The surface that this nanobody covers on the thiamine biosynthesis protein ThiS is made of strands and neighbouring loops. The strands present a small hydrophobic patch, an isoleucine and a proline, next to an aspartate, while the loops are rich in glycine and carry further negative charge. Every structure and every effect on binding described here is computed, not measured.

The target sequence is: MIDLIVNGKPRQAGDNTSLEAYLMTIDVDLKFVAVGYNGEVIQKQNFSKIKLSDGDLLEIVRPVGGGLDLICHQILN

The starting nanobody is: QLQLVESGGGLVQAGGSMRLSCAASRNANFIYVGWHRQAPGKQRELVAKIFEDGPSYADSVKGRFTISRDNTKNTVYLQMNSLKVEDTAVYYCAASDAPLRKRYWGQGTQVTVSS

Computed backbone of the complex, before any changes:
């Protein structure tokens, strides 16, 4: 198991978990999610290319309503 | 910009001790600090961390290594005792700053354990 910080809160994932695999374990729509990874925004085609490490920071942002909410830097669980 | 600088590595005989230091260039309240290592031809692995409820360790180093931090000096330490040849690696310090949403790595310090 590895420790992550997701939206400021401690979370865990299995060893050798990709960012894409992690996102699939939580209730998000991969088409519309925005992800910060250690301070960098990750494009959706790159989700499977990132292997999570112990101590990684994830900022997971999903739409709350219309498209403008993706720009508001709003953090949803 | 914040930098992490490792020091204290070098050559040591098996059974010996060594202390690594990781100094941050400015004061920061890191939610996570840790040491990782990478031996030649192997993937980087966690060695020790301080997160949530305090320090924890990889099984391979439990009882031999101790992680600590001194917030007045913005420094994280790794005390390594009873060193083995298999501890030979480049050791990297890492820190995660949740408010700034950034993770930092040092450049690494070589530890070589000879028999």
């Amino acid at each position: 198991m590895i420790d992550l910080i997701v939206n400021g809160k401690p979370r865990q994932a299995g060893d050798n978990t990709s960012l894409e695999a992690y996102l699939m374990t939580i209730d998000v729509d991969l088409k519309f999610v925005a992800v910060g990874y250690n301070g960098e925004v990750i494009q959706k085609q790159n989700f499977s290319k990132i292997k999570l490490s112990d101590g990684d920071l994830l900022e997971i942002v999903r739409p709350v309503g219309g498209g403008l909410d993706l720009i508001c830097h709003q953090i949803l669980n | 910009q914040l930098q992490l600088v490792e020091s204290g590595g070098g050559l040591v005989q098996a059974g010996g001790s060594m202390r690594l230091s990781c100094a941050a260039s400015r004061n920061a309240n890191f939610i996570y600090v840790g040491w990782h290592r990478q031996a030649p031809g192997k993937q980087r692995e966690l060695v020790a961390k301080i997160f949530e409820d305090g320090p924890s360790y990889a099984d391979s180093v439990k009882g031999r290594f101790t992680i600590s931090r001194d917030n007045t000096k913005n420094t994280v330490y790794l005390q390594m005792n009873s060193l083995k040849v298999e501890d030979t690696a480049v050791y990297y310090c890492a820190a995660s700053d949740a408010p700034l949403r950034k993770r930092y790595w040092g450049q690494g310090t070589q530890v070589t354990v000879s028999s």

Residues are numbered sequentially along each chain, without an antibody numbering scheme. Edits are always to the binder, and each candidate is built from and compared with the template, the best design so far.

At the start, binder Ile31 in CDR1 and Phe51 and Glu52 in CDR2 cover the patch formed by target Ile5 and Pro10. Binder Tyr32, Leu46, Lys49 and Arg103 surround target Asp54, and CDR3 extends to target Gly39, Leu57 and Glu59.

The first candidate combines p.Lys49His, p.Phe51Asn and p.Arg103Gln, and it comes out far behind in the prediction. It cannot be placed reliably on ThiS. In the template, Lys49 forms salt bridges with target Asp3 and Asp54, Phe51 lies against target Asp3, Ile5 and Pro10, and Arg103 pairs with target Asp56. Losing positive charges and an aromatic ring together is plausibly costly, though the blame cannot be apportioned.

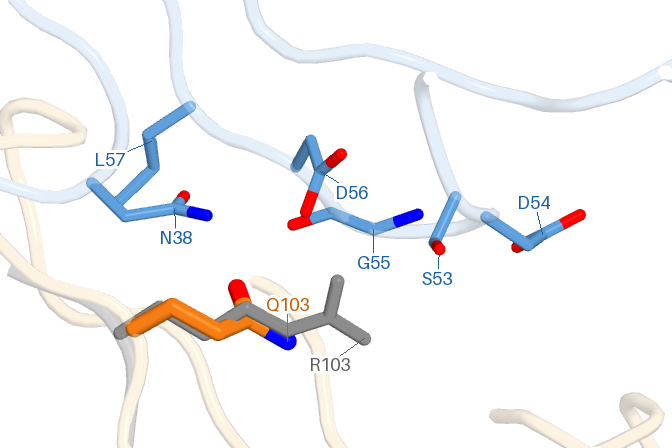
The p.Arg103Gln edit on the template's pose near target Asn38, Asp54 and Asp56, with the old side chain gray, the new one orange and target residues blue. Each close-up shows one of several predicted models, with close polar atoms joined by dashes; the description keeps to bonds found in a majority of the models.

With p.Arg101His in CDR3, the candidate comes out ahead in the prediction and becomes the template. The hydrogen bond between this residue's backbone and that of target Gly39 persists. The side chain still rests against target Glu59, but a hydrogen bond replaces the salt bridge. That charge pair therefore seems dispensable, although the contacts do not explain why histidine does better.

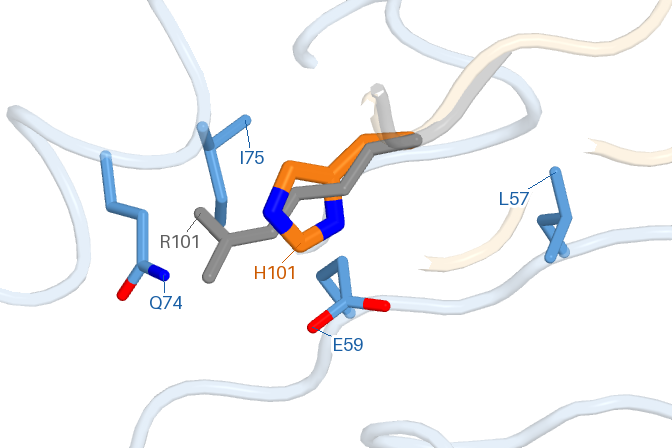
The p.Arg101His edit beside target Leu57 and Glu59.

Together, p.Tyr32Trp, p.His101Gly and p.Lys102Arg put the next candidate ahead, and all are carried forward. Trp32 keeps tyrosine's contact with target Asp54 and Gly55 and a hydrogen bond to Asp54, but loses the bond to that residue's backbone. Gly101 gives up target Glu59 while preserving the backbone bond to Gly39, and Arg102, like the lysine, only grazes target Asn38 and Leu57. Elsewhere, binder Gln43 loses a hydrogen bond to target Lys51. The broader indole may cover the target loop better, but no single edit can take the credit.

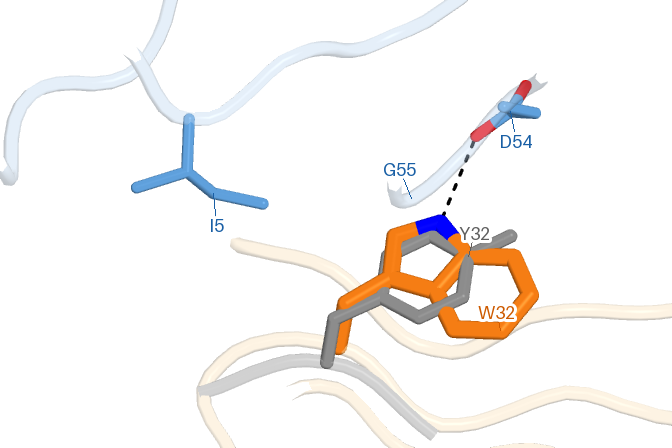
The p.Tyr32Trp edit with target Ile5, Asp54 and Gly55.

The CDR2 edit p.Phe51Tyr comes out behind in the prediction and is dropped. The ring still meets target Asp3 and Ile5 but no longer lies against Pro10. Tyrosine differs only by a hydroxyl, so this largely hydrophobic site probably accommodates the extra polar group poorly.

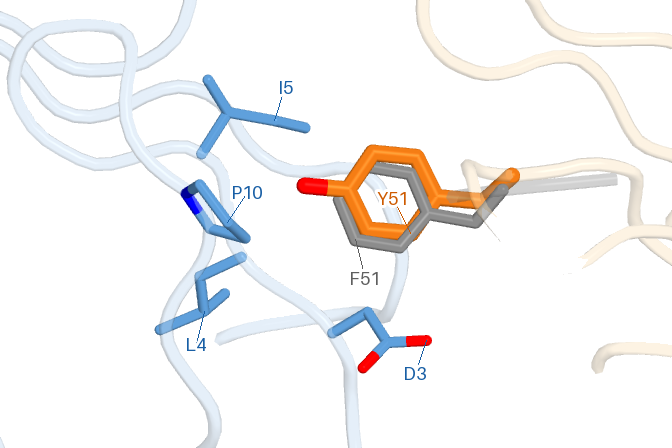
The p.Phe51Tyr edit with target Asp3, Ile5 and Pro10.

A candidate carrying p.Ile31Gly, p.Glu52Asp and p.Asp53Gly falls far behind the template. Gly31 hardly reaches target Ile5, which isoleucine covered. Asp52 maintains the contact with target Pro10, and binder position 53 has no stable partner before or after. New contacts, from binder Ala98 to target Ile5 and from Arg103 to the backbone of target Gly55, do not compensate. Lost hydrophobic cover and looser, glycine-rich loops are both possible causes.

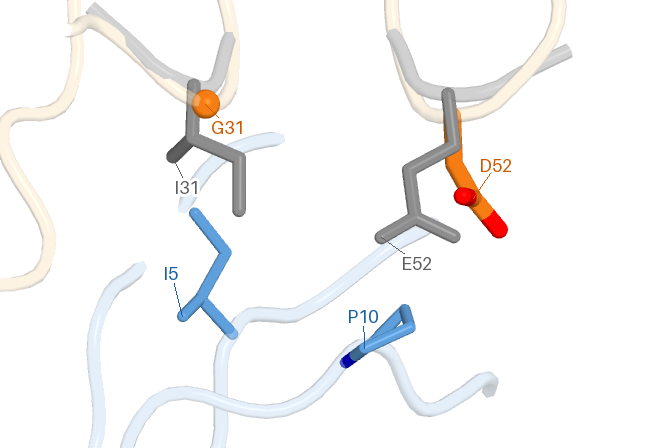
The p.Glu52Asp and p.Ile31Gly edits near target Ile5 and Pro10.

The combination of p.Ile31Leu, p.Pro99Arg and p.Arg103Lys comes out about level, so the template stays. Leucine takes over the contact with target Ile5, and position 99 remains without a steady partner. Lys103 reproduces arginine's interactions with the target: contact with Asn38 and Gly55, a hydrogen bond to the Asp54 backbone and a salt bridge with Asp56. Binder Trp32 loses its hydrogen bond to target Asp54, but the interface chemistry is otherwise conserved.

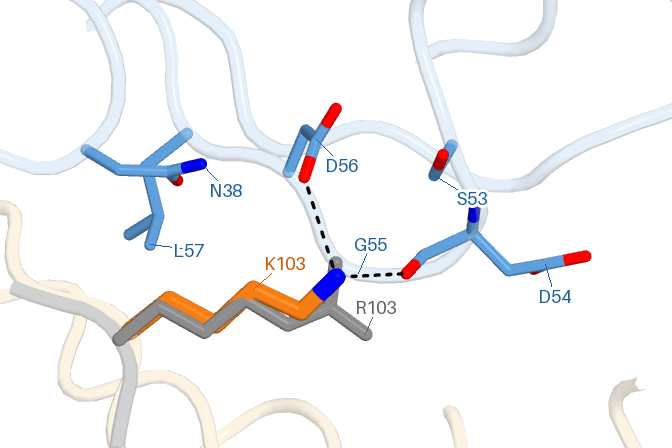
The p.Arg103Lys edit among target Asn38, Asp54, Gly55 and Asp56.

Editing CDR3 with p.Ser96Lys, p.Asp97Trp and p.Arg103Leu leaves the candidate far behind in the prediction, with no dependable binding position. In the template, the small Ser96 hydrogen-bonds to the backbone of target Gly55 and sits against Leu57, which binder Asp97 only brushes. Lysine may be too long for serine's place, and leucine cannot replace the salt bridge to target Asp56.

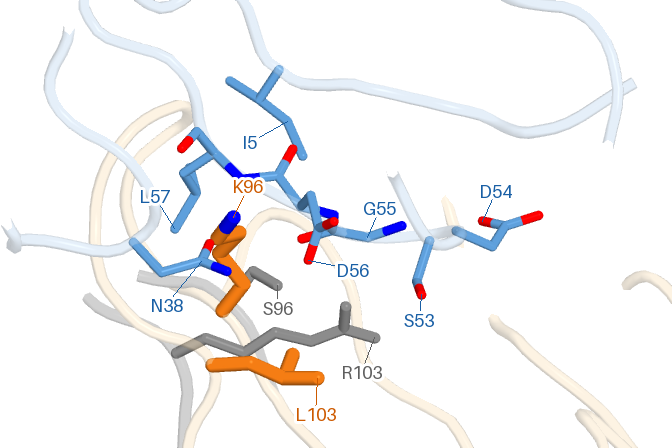
The p.Arg103Leu and p.Ser96Lys edits on the template's pose, near target Gly55, Asp56 and Leu57.

On its own, p.Lys49Ser comes out far behind, and the modelled complex becomes uncertain. Lys49 bridges target Asp3 and Asp54, linking a strand to a loop, whereas serine is short and neutral. Because nothing else changes, the loss belongs to this position, and it most likely reflects the need for a positive charge that reaches both carboxylates.

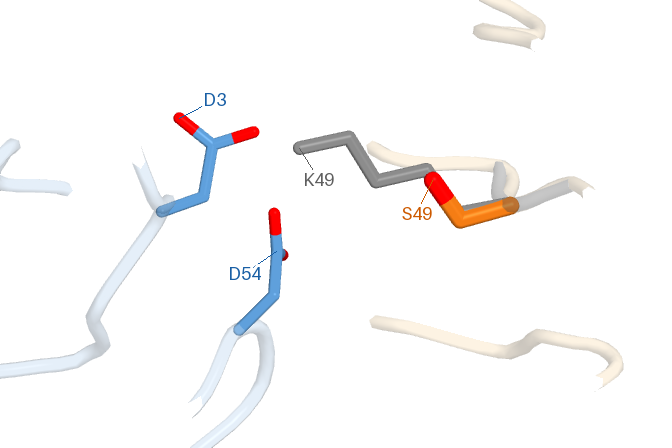
The p.Lys49Ser edit on the template's pose, with target Asp3 and Asp54.

Tried alone, p.Arg103Lys finishes roughly even with the template and is not adopted. The salt bridge to target Asp56, the bond to the Asp54 backbone and the contacts with Asn38 and Gly55 all remain. A long, positively charged side chain appears sufficient here, whether it ends in an amine or a guanidinium group.

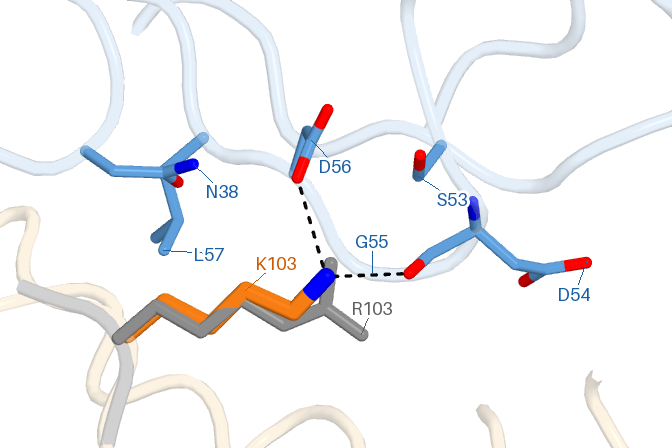
The p.Arg103Lys edit beside target Asn38 and the stretch from Ser53 to Leu57.

The prediction puts a candidate with p.Ile31Glu, p.Lys49Ile and p.Gly101Arg far behind, and finds no trustworthy placement for it. Removing the lysine between target Asp3 and Asp54 could be enough to explain this. Glu31 also brings a charge to the position that covered target Ile5. Arg101 is a less likely culprit, since it made the backbone bond to target Gly39 in the starting design.

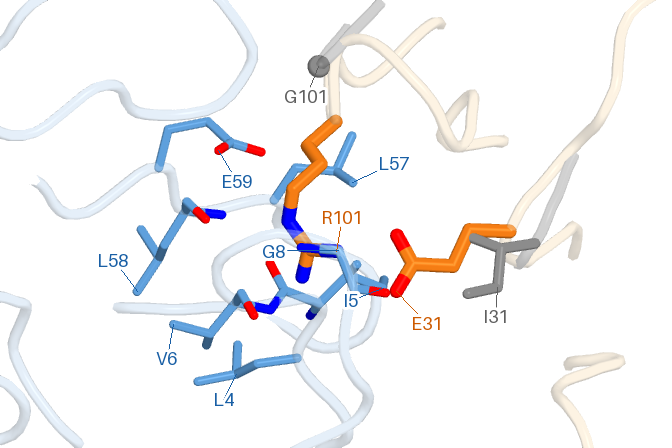
The p.Gly101Arg and p.Ile31Glu edits on the template's pose, near target Ile5, Leu57 and Glu59.

With p.Glu52Asp, p.Pro99Arg and p.Leu100Thr, the candidate comes out ahead in the prediction and takes over as the template. Asp52 touches target Pro10 as glutamate did, and positions 99 and 100 make no lasting contact before or after. The only new feature is that binder Asp53 lies near target Asp3, an approach of like charges that would normally be unfavorable. The contacts do not account for this gain.

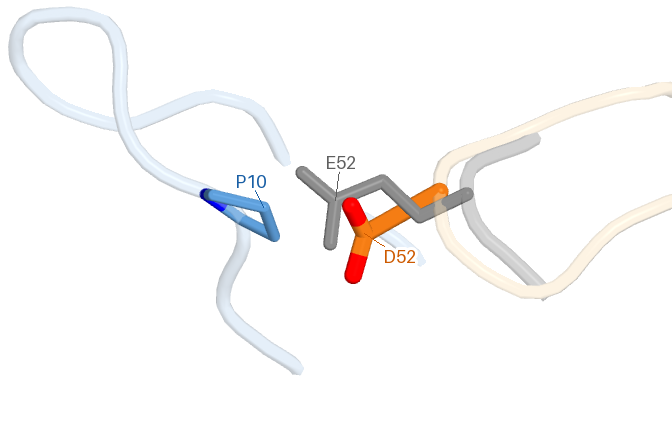
The p.Glu52Asp edit next to target Pro10.

The CDR3 edits p.Ser96Asp, p.Asp97Tyr and p.Arg102Asn come out far behind this new template, leaving the binding geometry unresolved. Asp97 and Arg102 had only glancing contacts, whereas Ser96 bonded to the backbone of target Gly55. Aspartate lacks serine's hydroxyl donor and adds negative charge near an acidic loop, which makes it the leading suspect, though it is not tested alone.

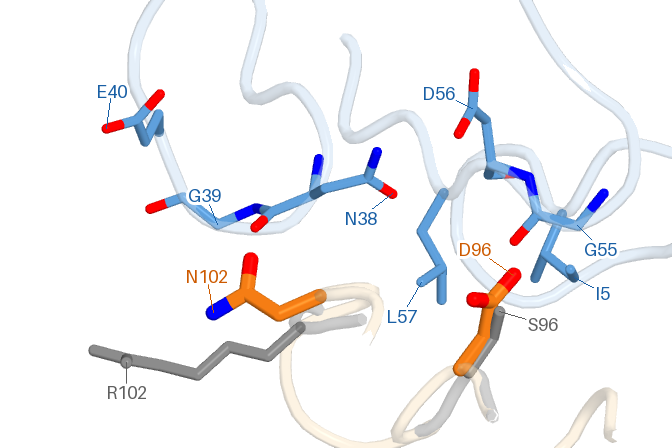
The p.Ser96Asp and p.Arg102Asn edits on the template's pose, with target Asn38, Gly55 and Leu57.

Combining p.Trp32Leu, p.Phe51Tyr and p.Asp52Thr sends the candidate far behind, without a credible modelled complex. Leucine cannot supply tryptophan's hydrogen bond to target Asp54 and offers less surface to Gly55. Tyr51 has already proved unfavorable in the prediction, and the effect of threonine on the contact with target Pro10 cannot be separated out.

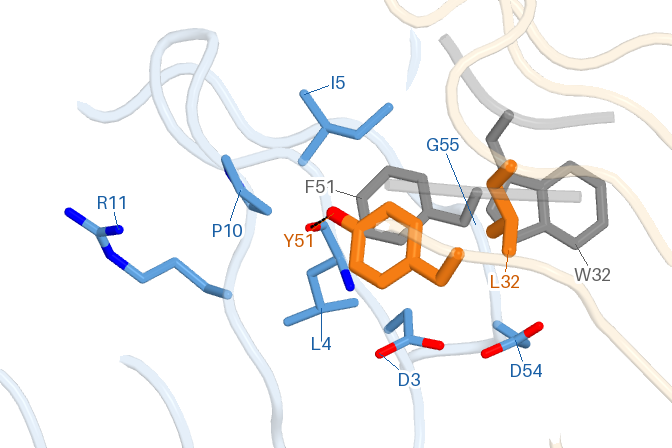
The p.Phe51Tyr and p.Trp32Leu edits with target Ile5, Pro10, Asp54 and Gly55.

Next come p.Asp52Leu, p.Ser96Thr and p.Arg102Lys, which land far behind in the prediction. Leu52 still meets target Pro10, Thr96 keeps serine's interactions with target Gly55 and Leu57, and Lys102 loses only a faint touch on Leu57. Such small differences do not explain so large a drop. Crowding by threonine's methyl group or an exposed leucine might contribute.

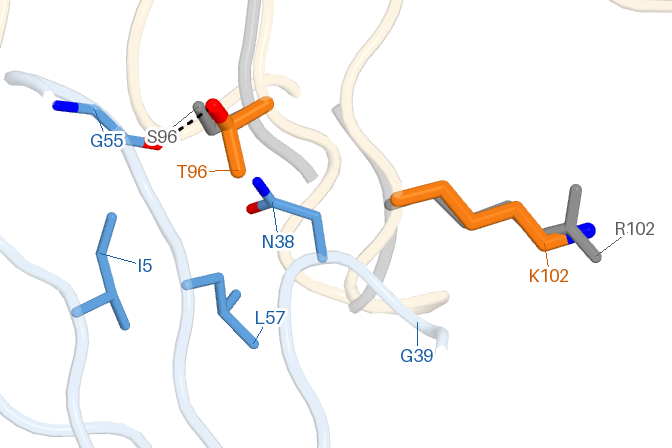
The p.Ser96Thr and p.Arg102Lys edits near target Asn38, Gly39, Gly55 and Leu57.

The single CDR1 edit p.Ile31Tyr comes out far behind. Tyrosine keeps the contact with target Ile5 and also reaches Pro10, while binder Asp53 no longer sits close to target Asp3. Both changes look helpful, which shows that added contact need not mean better predicted binding. One possibility is that the ring crowds a patch already occupied by binder Phe51.

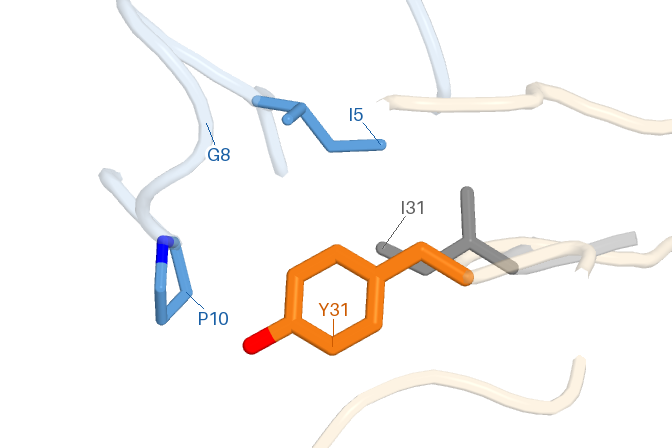
The p.Ile31Tyr edit with target Ile5, Gly8 and Pro10.

A candidate bearing p.Ile31Trp, p.Phe51Tyr and p.Arg103Thr trails far behind the template and cannot be positioned with any certainty. It enlarges both side chains that covered target Ile5 and removes the charge that paired with target Asp56. The hydrophobic patch and the acidic loop may therefore both be poorly matched.

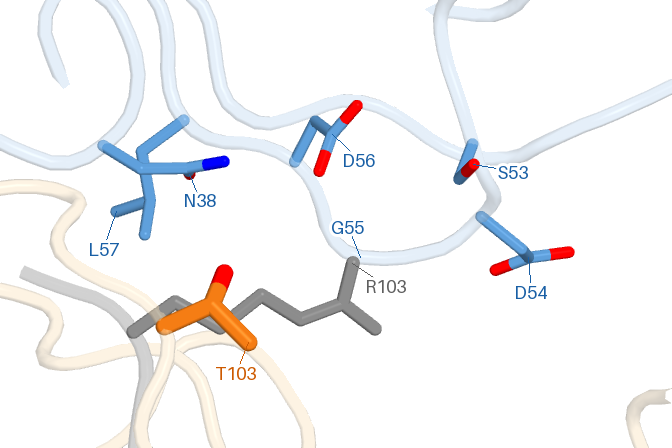
The p.Arg103Thr edit on the template's pose, beside target Asn38, Asp54 and Asp56.

With p.Ile31Phe, p.Phe51Tyr and p.Ser96Asn, the design comes out far behind in the prediction, and its placement is unreliable. Extra bulk again arrives over target Ile5, while a larger amide replaces the hydroxyl that bonded to target Gly55. Binder Lys49 and Arg103 are both intact, so their charges alone seem unable to hold the interface.

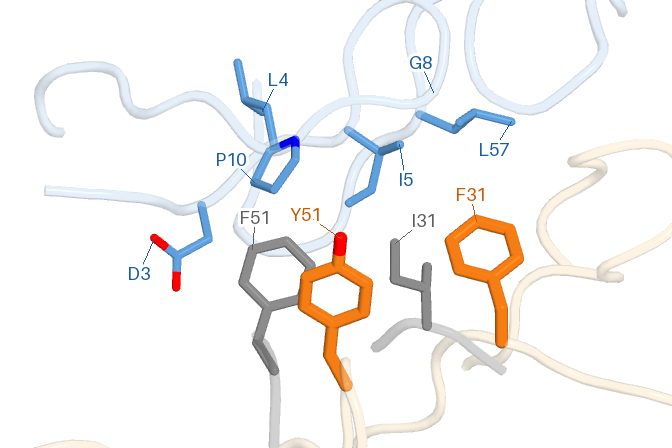
The p.Phe51Tyr and p.Ile31Phe edits near target Asp3, Ile5 and Pro10.

The set p.Ile31Trp, p.Asp52Trp and p.Arg103Asn ends up far behind, with no well-defined arrangement on ThiS. Large indoles replace the smaller side chains that met target Ile5 and Pro10, and neutral asparagine cannot form a salt bridge with target Asp56. Crowding and lost charge pairing are each reasonable explanations.

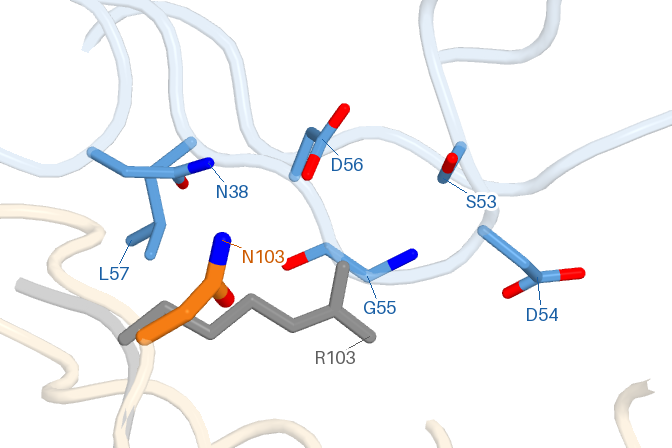
The p.Arg103Asn edit on the template's pose, with target Asn38, Asp54 and Asp56.

In CDR1, p.Asn29Asp comes out about level in the prediction and is not kept. Neither side chain engages the target consistently, so the added charge probably lies too far from the interface to matter.

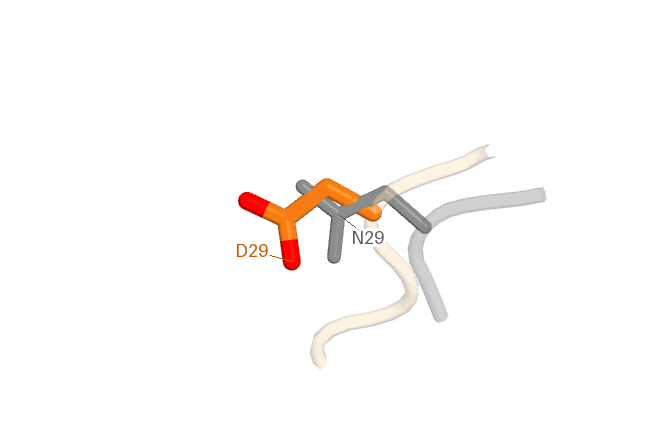
The p.Asn29Asp edit, with no target residue near enough to be drawn.

The best design overall is the last template, which comes out far ahead of the starting nanobody in the prediction. Relative to the start, it carries p.Tyr32Trp, p.Glu52Asp, p.Pro99Arg, p.Leu100Thr, p.Arg101Gly and p.Lys102Arg, and its interface is modelled with confidence.

Its sequence is: QLQLVESGGGLVQAGGSMRLSCAASRNANFIWVGWHRQAPGKQRELVAKIFDDGPSYADSVKGRFTISRDNTKNTVYLQMNSLKVEDTAVYYCAASDARTGRRYWGQGTQVTVSS

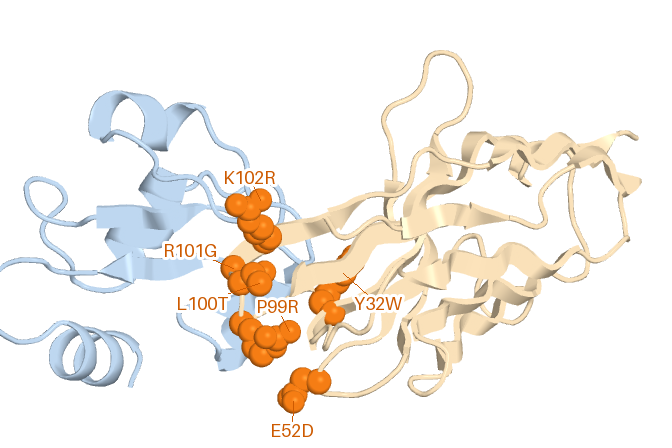
The whole final complex, with the target pale blue, the binder pale orange and side chains that differ from the start as orange spheres.

Against this face of ThiS, the predictions favor a binder that meets the aspartates with well-placed positive charges. The clearest case is Lys49, between target Asp3 and Asp54. At position 103, arginine and lysine serve about equally opposite target Asp56, while every candidate with a neutral residue there falls far behind, always in company with other edits. Around the same target loop, the favored designs have an aromatic hydrogen-bond donor at 32, tryptophan in the best, along with framework Leu46 and a small serine at 96 that bonds to the backbone of target Gly55.

Over target Ile5 and Pro10, the predictions favor phenylalanine at binder position 51 and a medium aliphatic side chain at 31, isoleucine or perhaps leucine, with aspartate or glutamate alongside at 52. Position 101 bonds to target Gly39 through its backbone, so glycine can serve. The changes to avoid are removing the charge at 49, adding a hydroxyl at 51 and placing a bulky ring at 31. On the weaker evidence of combined edits, the predictions also argue against neutralizing 103, enlarging 96, or making 31 very small or acidic.